User: The target is a helix-turn-helix transcriptional regulator from Chitinophagaceae.

Target sequence: MVKSNSQRYYRDEQLLAFIGAKMKEIRLSKDISIGVLAKECKVDDSQISRMEHGKVNFSMSMLYRIAEVLKVAPRDLLPPL

Starting antibody Fv, with heavy (HC) and light (LC) chains each numbered sequentially: VH: EVQLVQSGAEVKKPGESLKISCKGSGYNFTKSDLHWVRQAPGQRLEWMGSIDLEDGEPAYNQKFKDRFVFSLDTSVSTAYLQISSLKAEDTAVYYCARSFGIILAYWGQGTTVTVSS VL: DIQMTQSPSSVSASVGDRVTITCSASQGIYNFLNWYQQKPGKAPKLLIYHADELESGVPSRFSGSGSGTDFTLTISSLQPEDFATYYCQYYLTIPETFGGGTKLEIK

Computed backbone of the complex, before any changes:
């Protein structure tokens, strides 16, 4: 039985770019620094920067935590479909 | 009122370098991204890349990653586009544009660059 | 890269006409499309963002529609000051790309 996980997770670059741009827009509109968001999400500042640039395929749990810190609904970070 | 004021027109010879400035005012300079867009005579607008004004991270269109360098000086609210080893094909108007959120709502007046022998 | 195809490349119309300009993306882009107006010697001016949202200060005769791959800019009653070139723009992922432009000429 092969036990390696060789598959990449599904990745939608446009979706990740939208979510990153939306979280940056909301964060800046509320005058929240990268450092504050990073602390509340228990990640490095660089990870927040990477998320905001669409470079991270982060979990649904992280999406919900970001929404909670920014005081928006999780769907406010998602594109309308 | 948000304003982006660019440096004046340049006439250059092939092989020279230049540095275009884009000075922002009327809004917190560091709370958005700044984009560079060029337009060769009679051609479409061409996105060159952007620089995150908060953290200084550039993002280049791969076409422009070789001879084009984005930089910023936040102490004077100014972004720069440096072009080295100029070629005739670099003849264009170069615009800076500032996002409001994710939308390019504010544009500089453009800097005309002419590269000829 | 996402390519934006604009049509027509030019259109000649009279004051009061309804003008429709289209833009097609090479793949789905949701609603991540802007429309710009550019007059000779001037910087582009944002008209429509997110496919159908009117920018502040832009006359209500301008409207945008579409999502996915096919997008439309409509001018409901053409005015003399609408002589310009119009560009669509995909703006979310790298590289951002512009359409080839539509030159609107007023008869």
């Amino acid at each position: 039985m092969v036990k390696s996980n060789s598959q990449r997770y599904y990745r939608d670059e446009q979706l990740l770019a939208f979510i990153g741009a939306k979280m940056k827009e909301i964060r800046l509109s509320k005058d929240i620094s990268i450092g504050v968001l990073a602390k509340e999400c228990k990640v490095d500042d660089s990870q927040i920067s990477r998320m905001e640039h669409g470079k991270v395929n982060f979990s649904m749990s992280m999406l919900y935590r970001i929404a909670e810190v920014l005081k928006v609904a999780p769907r406010d970070l998602l594109p309308p479909l | 009122e948000v304003q982006l004021v660019q440096s004046g027109a340049e006439v250059k010879k092939p092989g020279e370098s230049l540095k275009i400035s884009c000075k922002g005012s009327g809004y917190n300079f560091t709370k958005s991204d700044l984009h560079w867009v060029r337009q060769a005579p009679g051609q479409r607008l061409e996105w060159m890349g952007s620089i995150d004004l908060e953290d200084g991270e550039p993002a280049y269109n791969q076409k422009f990653k070789d001879r084009f360098v984005f930089s910023l000086d936040t102490s004077v609210s100014t972004a720069y586009l440096q072009i080295s080893s100029l070629k005739a094909e670099d003849t264009a108007v170069y615009y800076c544009a500032r996002s409001f959120g994710i939308i390019l709502a504010y544009w500089g007046q453009g800097t005309t660059v002419t590269v000829s022998s | 890269d996402i390519q934006m195809t604009q049509s027509p490349s030019s259109v000649s119309a009279s004051v009061g006409d309804r003008v429709t300009i289209t833009c097609s993306a090479s793949q789905g882009i949701y609603n991540f499309l802007n429309w710009y107006q550019q007059k000779p010697g001037k910087a582009p001016k944002l008209l429509i963002y997110h496919a159908d949202e009117l920018e502040s200060g832009v006359p209500s005769r301008f409207s945008g529609s579409g999502s996915g791959t096919d997008f439309t800019l409509t001018i409901s009653s053409l005015q003399p000051e609408d002589f310009a070139t119009y560009y669509c723009q995909y703006y979310l992922t790298i590289p951002e790309t512009f359409g080839g432009g539509t030159k609107l000429e007023i008869k």

All structures and binding effects here are computed, not measured.

What happens on changing LC phenylalanine 32 to arginine and threonine 93 to serine?

Reply: LC Phe32 rests against target Phe18, and LC Thr93 against target Gln14. The mutant scores below the starting design, which remains the template, the best design so far. Its placement is uncertain, but trading an aromatic contact for a charge may be costly.

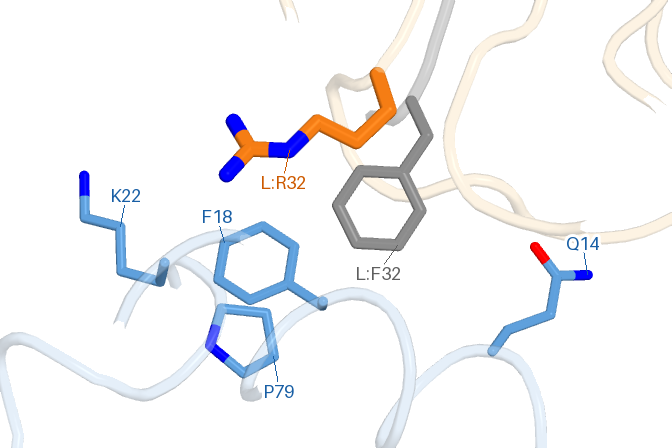
LC phenylalanine 32 to arginine near target Phe18, with the old side chain gray, the new orange and the target blue. These views use one predicted model apiece and draw its polar contacts as dashes; the text counts only contacts that most of the models share.

User: What about HC aspartate 52 to serine and glutamate 54 to arginine, with LC glycine 28 to leucine?

Reply: HC Asp52 and Glu54 form salt bridges with target Lys24 and Arg27 respectively, while the LC Gly28 backbone hydrogen-bonds to target Gln14. These replacements are predicted to be damaging. No reliable structure emerges, though removing both acids probably breaks both bridges.

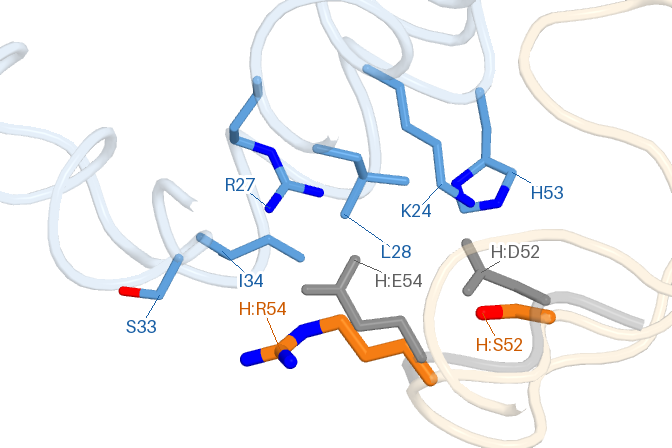
HC aspartate 52 to serine and glutamate 54 to arginine, overlaid on the template near target Lys24 and Arg27.

User: And HC lysine 31 to arginine with aspartate 52 to asparagine?

Reply: HC Lys31 touches target Leu28 and pairs with target Asp31; HC Asp52 engages target Lys24 and His53. This mutant is predicted to bind worse. Its contacts are unresolved, but neutral asparagine cannot keep a salt bridge.

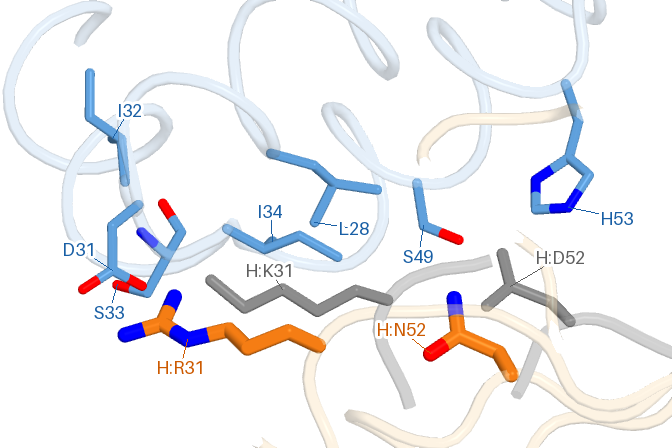
HC lysine 31 to arginine and aspartate 52 to asparagine, near target Asp31 and His53.

User: HC glutamate 54 to aspartate, plus LC leucine 92 to glutamate?

Reply: HC Glu54 reaches target Arg27 and Ile34, and LC Leu92 covers target Ala17 and Phe18. The pair is predicted to destabilize the complex. The geometry is unclear; the shorter acid may lack reach, and a charge may suit the nonpolar patch poorly.

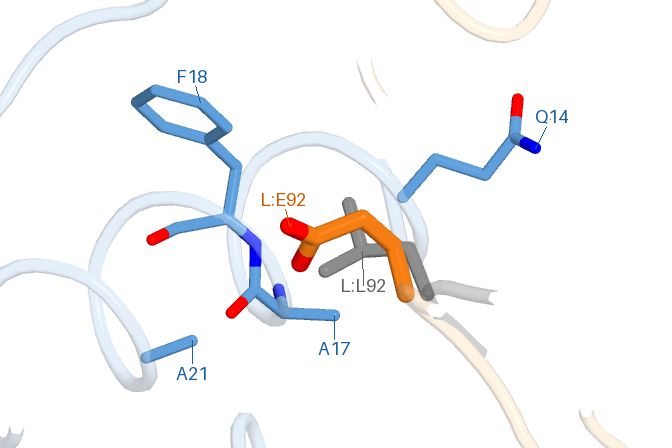
LC leucine 92 to glutamate, near target Ala17 and Phe18.

User: Suppose HC glutamate 54 to aspartate accompanies LC leucine 92 to arginine and threonine 93 to isoleucine?

Reply: HC Glu54 pairs with target Arg27, while the LC residues span target Gln14, Ala17 and Phe18. The mutant scores below the template, without a dependable pose. The shortened acid or a charge at LC 92 could again be responsible.

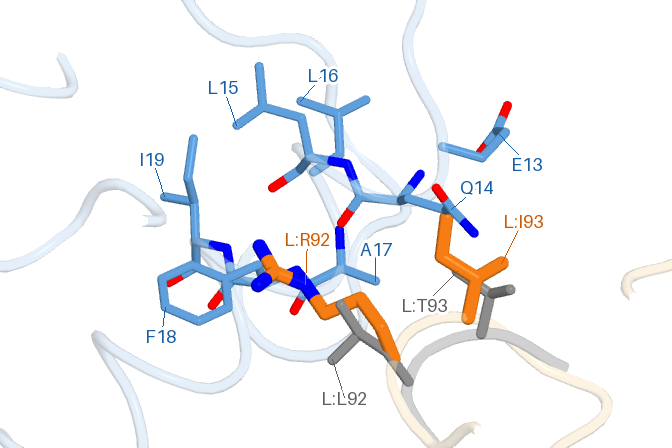
LC leucine 92 to arginine and threonine 93 to isoleucine, overlaid on the template near target Gln14, Ala17 and Phe18.

User: How about LC phenylalanine 32 to leucine and leucine 92 to valine?

Reply: Both original residues lean on target Phe18. Binding is predicted to be worse. The new packing is unknown, but smaller hydrophobic side chains may cover that ring less well.

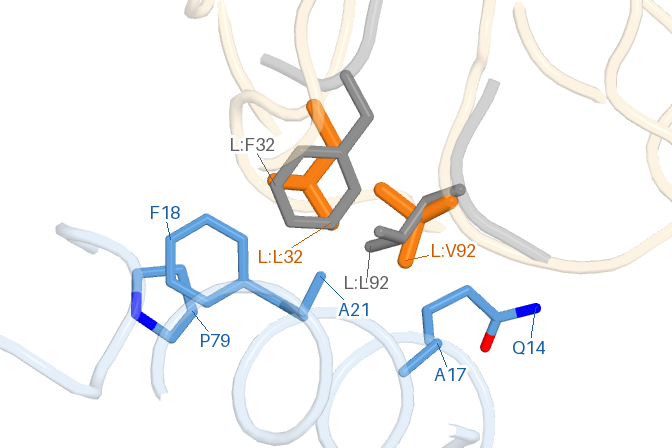
LC phenylalanine 32 to leucine and leucine 92 to valine, near target Phe18.

User: LC isoleucine 29 to methionine and tyrosine 90 to arginine?

Reply: LC Ile29 grazes target Gln14, to which LC Tyr90 hydrogen-bonds. The replacements are predicted to be tolerated, scoring about level, and the template stays. LC Met29 still grazes target Gln14, while LC Arg90 makes no lasting contact, suggesting that hydrogen bond is dispensable.

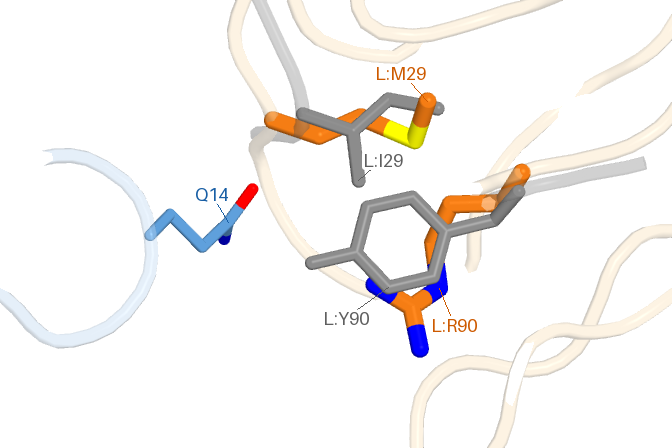
LC isoleucine 29 to methionine and tyrosine 90 to arginine, near target Gln14.

User: What of HC leucine 104 to methionine with LC threonine 93 to methionine?

Reply: HC Leu104 has no regular target partner, and LC Thr93 touches only target Gln14. This mutant scores above the template and replaces it. LC Met93 lies along target Glu13, Gln14 and Ala17, whereas HC Met104 gains no contact. The longer, flexible LC side chain plausibly helps, though neither replacement is tested alone.

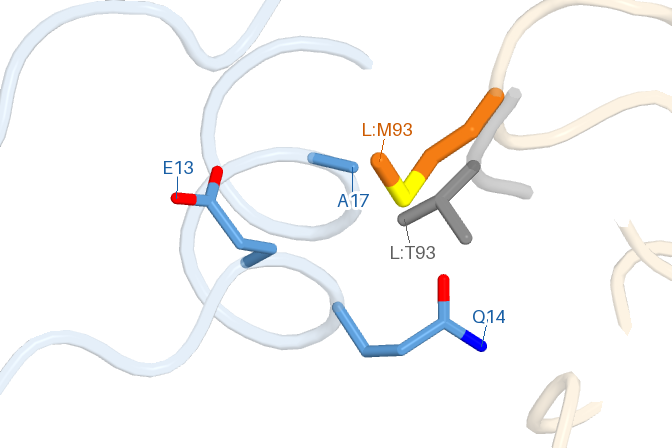
LC threonine 93 to methionine, near target Glu13, Gln14 and Ala17.

User: HC aspartate 33 to tryptophan and LC histidine 50 to arginine?

Reply: HC Asp33 bridges to target Lys24, and LC His50 hydrogen-bonds to target Glu25. The combination is predicted to be severely damaging. It cannot be placed reliably, but tryptophan removes a charge partner and may crowd the lysine.

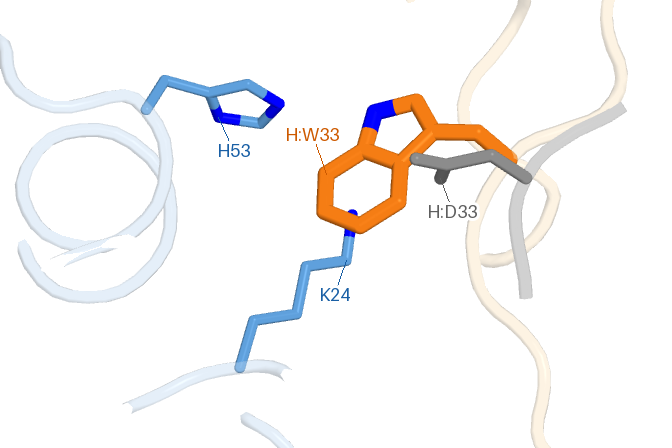
HC aspartate 33 to tryptophan, overlaid on the template near target Lys24 and His53.

User: And HC glutamate 54 to proline, with LC asparagine 31 to lysine and tyrosine 90 to asparagine?

Reply: In this template, HC Glu54 holds target Arg27 and hydrogen-bonds to the target Ile34 backbone. LC Asn31 and Tyr90 only brush target Phe18 and Gln14. The mutant scores far below the template. Its arrangement is uncertain, though proline can supply neither of glutamate's polar interactions.

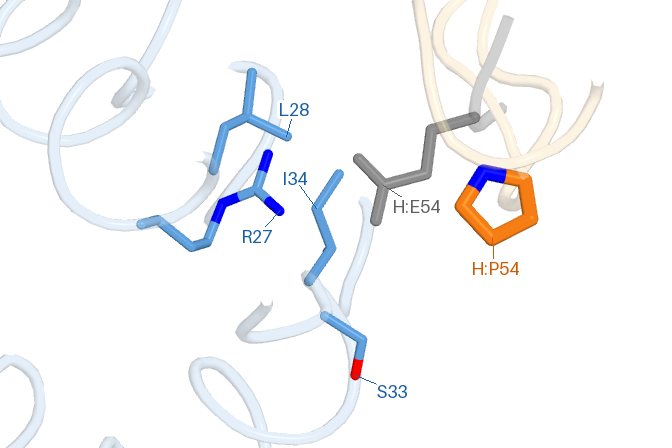
HC glutamate 54 to proline, near target Arg27 and Ile34.

User: HC glutamate 54 to valine and aspartate 55 to leucine?

Reply: HC Glu54 engages target Arg27 and Ile34, and HC Asp55 hydrogen-bonds to target Ser49. Much worse binding is predicted. No clear pose results; nonpolar side chains probably leave the polar partners unsatisfied.

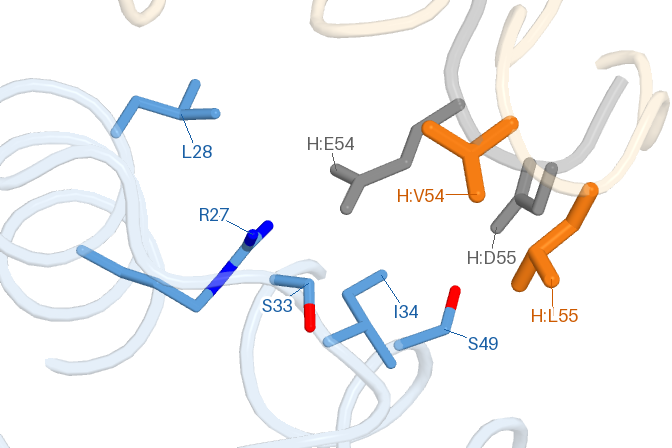
HC glutamate 54 to valine and aspartate 55 to leucine, near target Arg27 and Ser49.

User: What about HC lysine 31 to isoleucine and glutamate 54 to valine, with LC glycine 28 to asparagine?

Reply: The HC residues bridge to target Asp31 and Arg27, and the LC Gly28 backbone bonds to target Gln14. These replacements are predicted to destabilize the complex greatly. New contacts are undetermined, but losing two salt bridges is a likely cause.

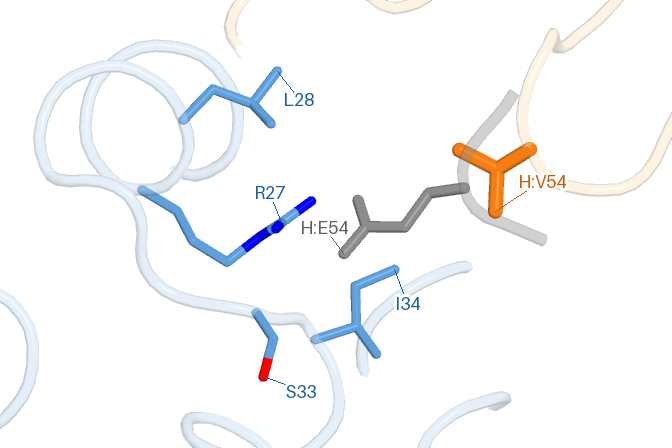
HC glutamate 54 to valine, near target Arg27 and Ile34.

User: HC lysine 31 to arginine with LC glutamate 53 to lysine?

Reply: HC Lys31 pairs with target Asp31, while LC Glu53 has no persistent target contact. The mutant scores far below the template. It lacks a trustworthy pose, and the known contacts do not explain the drop.

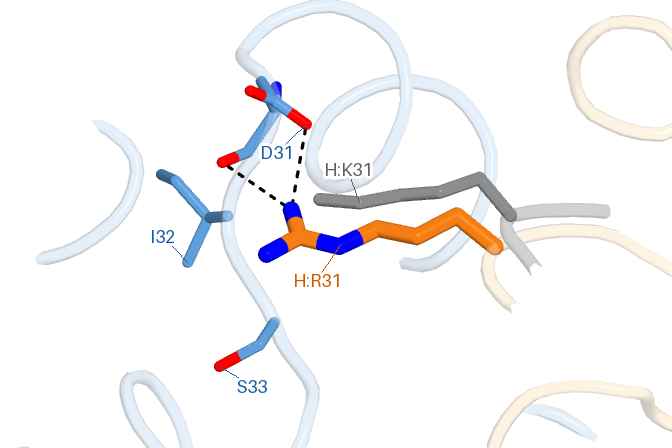
HC lysine 31 to arginine, near target Asp31 and Ser33.

User: LC glycine 28 to aspartate and leucine 92 to phenylalanine?

Reply: LC Gly28 bonds to target Gln14, and LC Leu92 sits against target Gln14 and Ala17. This mutant is predicted to bind far worse. Its structure is unsettled; the ring may be too bulky, or the loop may need glycine's flexibility.

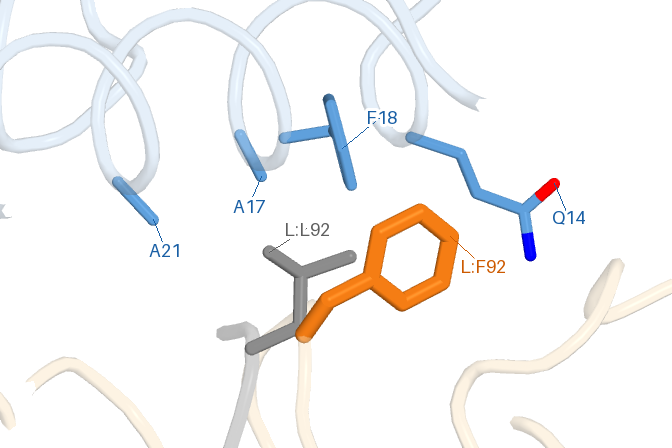
LC leucine 92 to phenylalanine, near target Gln14, Ala17 and Phe18.

User: How about HC phenylalanine 29 to leucine and glycine 56 to leucine?

Reply: Neither residue consistently touches the target. The pair is predicted to be highly advantageous, and both enter the template. Neither leucine makes a steady contact, so contacts do not explain the gain; altered loop shape is one possibility.

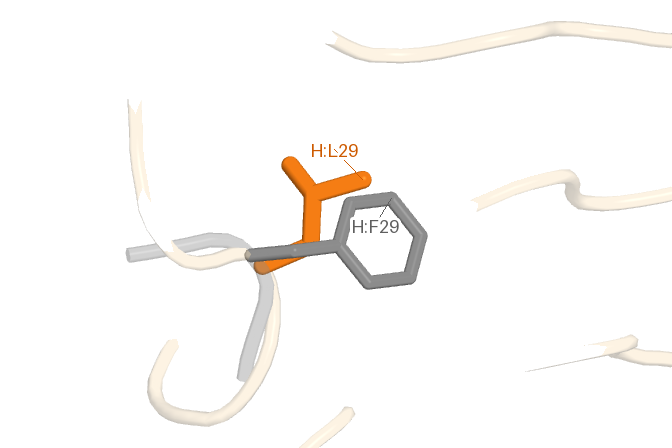
HC phenylalanine 29 to leucine, with no target residue close enough to draw.

User: HC lysine 31 to arginine, proline 58 to isoleucine and phenylalanine 100 to lysine?

Reply: Only HC Lys31 has a steady partner, target Asp31. The mutant scores far above the template, and all three replacements carry forward. HC Arg31 keeps the bridge, adds a hydrogen bond to the target Asp31 backbone and touches target Leu28 and Ser33, despite the like charge of nearby target Arg27. HC Asp52 gains packing with target His53, and HC Asp55 gains contacts with target Ile34 and His53. This wider network may explain the gain, but HC Arg31 also appears in two poorer mutants, so it cannot take sole credit.

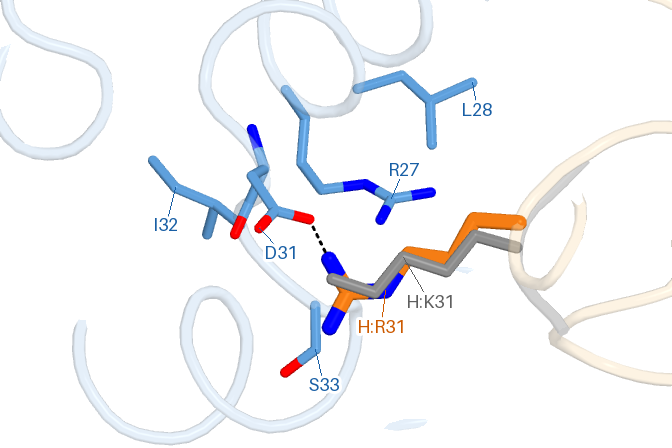
HC lysine 31 to arginine, near target Arg27, Leu28, Asp31 and Ser33.

User: And HC threonine 30 to aspartate and lysine 100 to arginine, with LC isoleucine 94 to asparagine?

Reply: None of these maintains contact with the target. The mutant scores about level with the template, which is retained. The new residues also lack steady contacts, which may be why little changes.

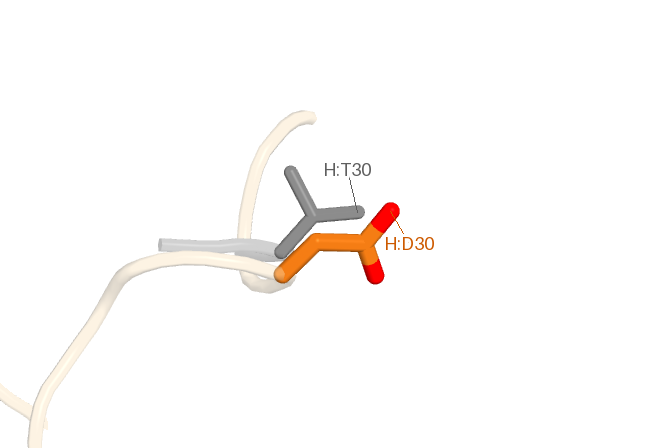
HC threonine 30 to aspartate, with no target residue close enough to draw.

User: Which design is best overall, and what does this target want?

Reply: The best carries HC Leu29, Arg31, Leu56, Ile58, Lys100 and Met104 with LC Met93, and is predicted to bind far better than the start.

Its sequence: VH: EVQLVQSGAEVKKPGESLKISCKGSGYNLTRSDLHWVRQAPGQRLEWMGSIDLEDLEIAYNQKFKDRFVFSLDTSVSTAYLQISSLKAEDTAVYYCARSKGIIMAYWGQGTTVTVSS VL: DIQMTQSPSSVSASVGDRVTITCSASQGIYNFLNWYQQKPGKAPKLLIYHADELESGVPSRFSGSGSGTDFTLTISSLQPEDFATYYCQYYLMIPETFGGGTKLEIK

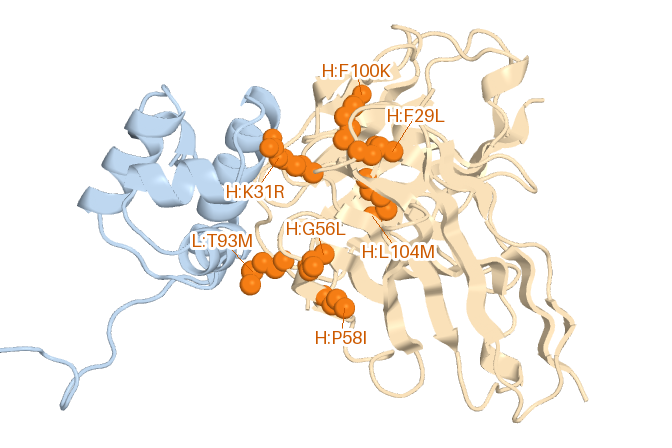
The final complex, with the target pale blue, the binder pale orange and side chains that differ from the start as orange spheres.

The predictions favor an acidic HC cluster: Asp33 and Asp52 for target Lys24, Glu54 for target Arg27 and Ile34, and Asp55 for target Ser49 and His53. Beside it, they favor a positive side chain at HC 31 facing target Asp31.

Along the target helix from Glu13 to Glu25, they favor well-fitted aromatic and nonpolar side chains: LC Tyr30, Phe32, Leu92 and Met93, plus HC Ile102. LC Gly28 and His50 add hydrogen bonds to target Gln14 and Glu25.

They disfavor mutants that remove the HC acids, shorten HC Glu54, replace LC Gly28, or change the size or charge of LC 32 and 92. Positions without direct contacts can matter too, and because every mutant combines replacements, each single-position preference remains an inference.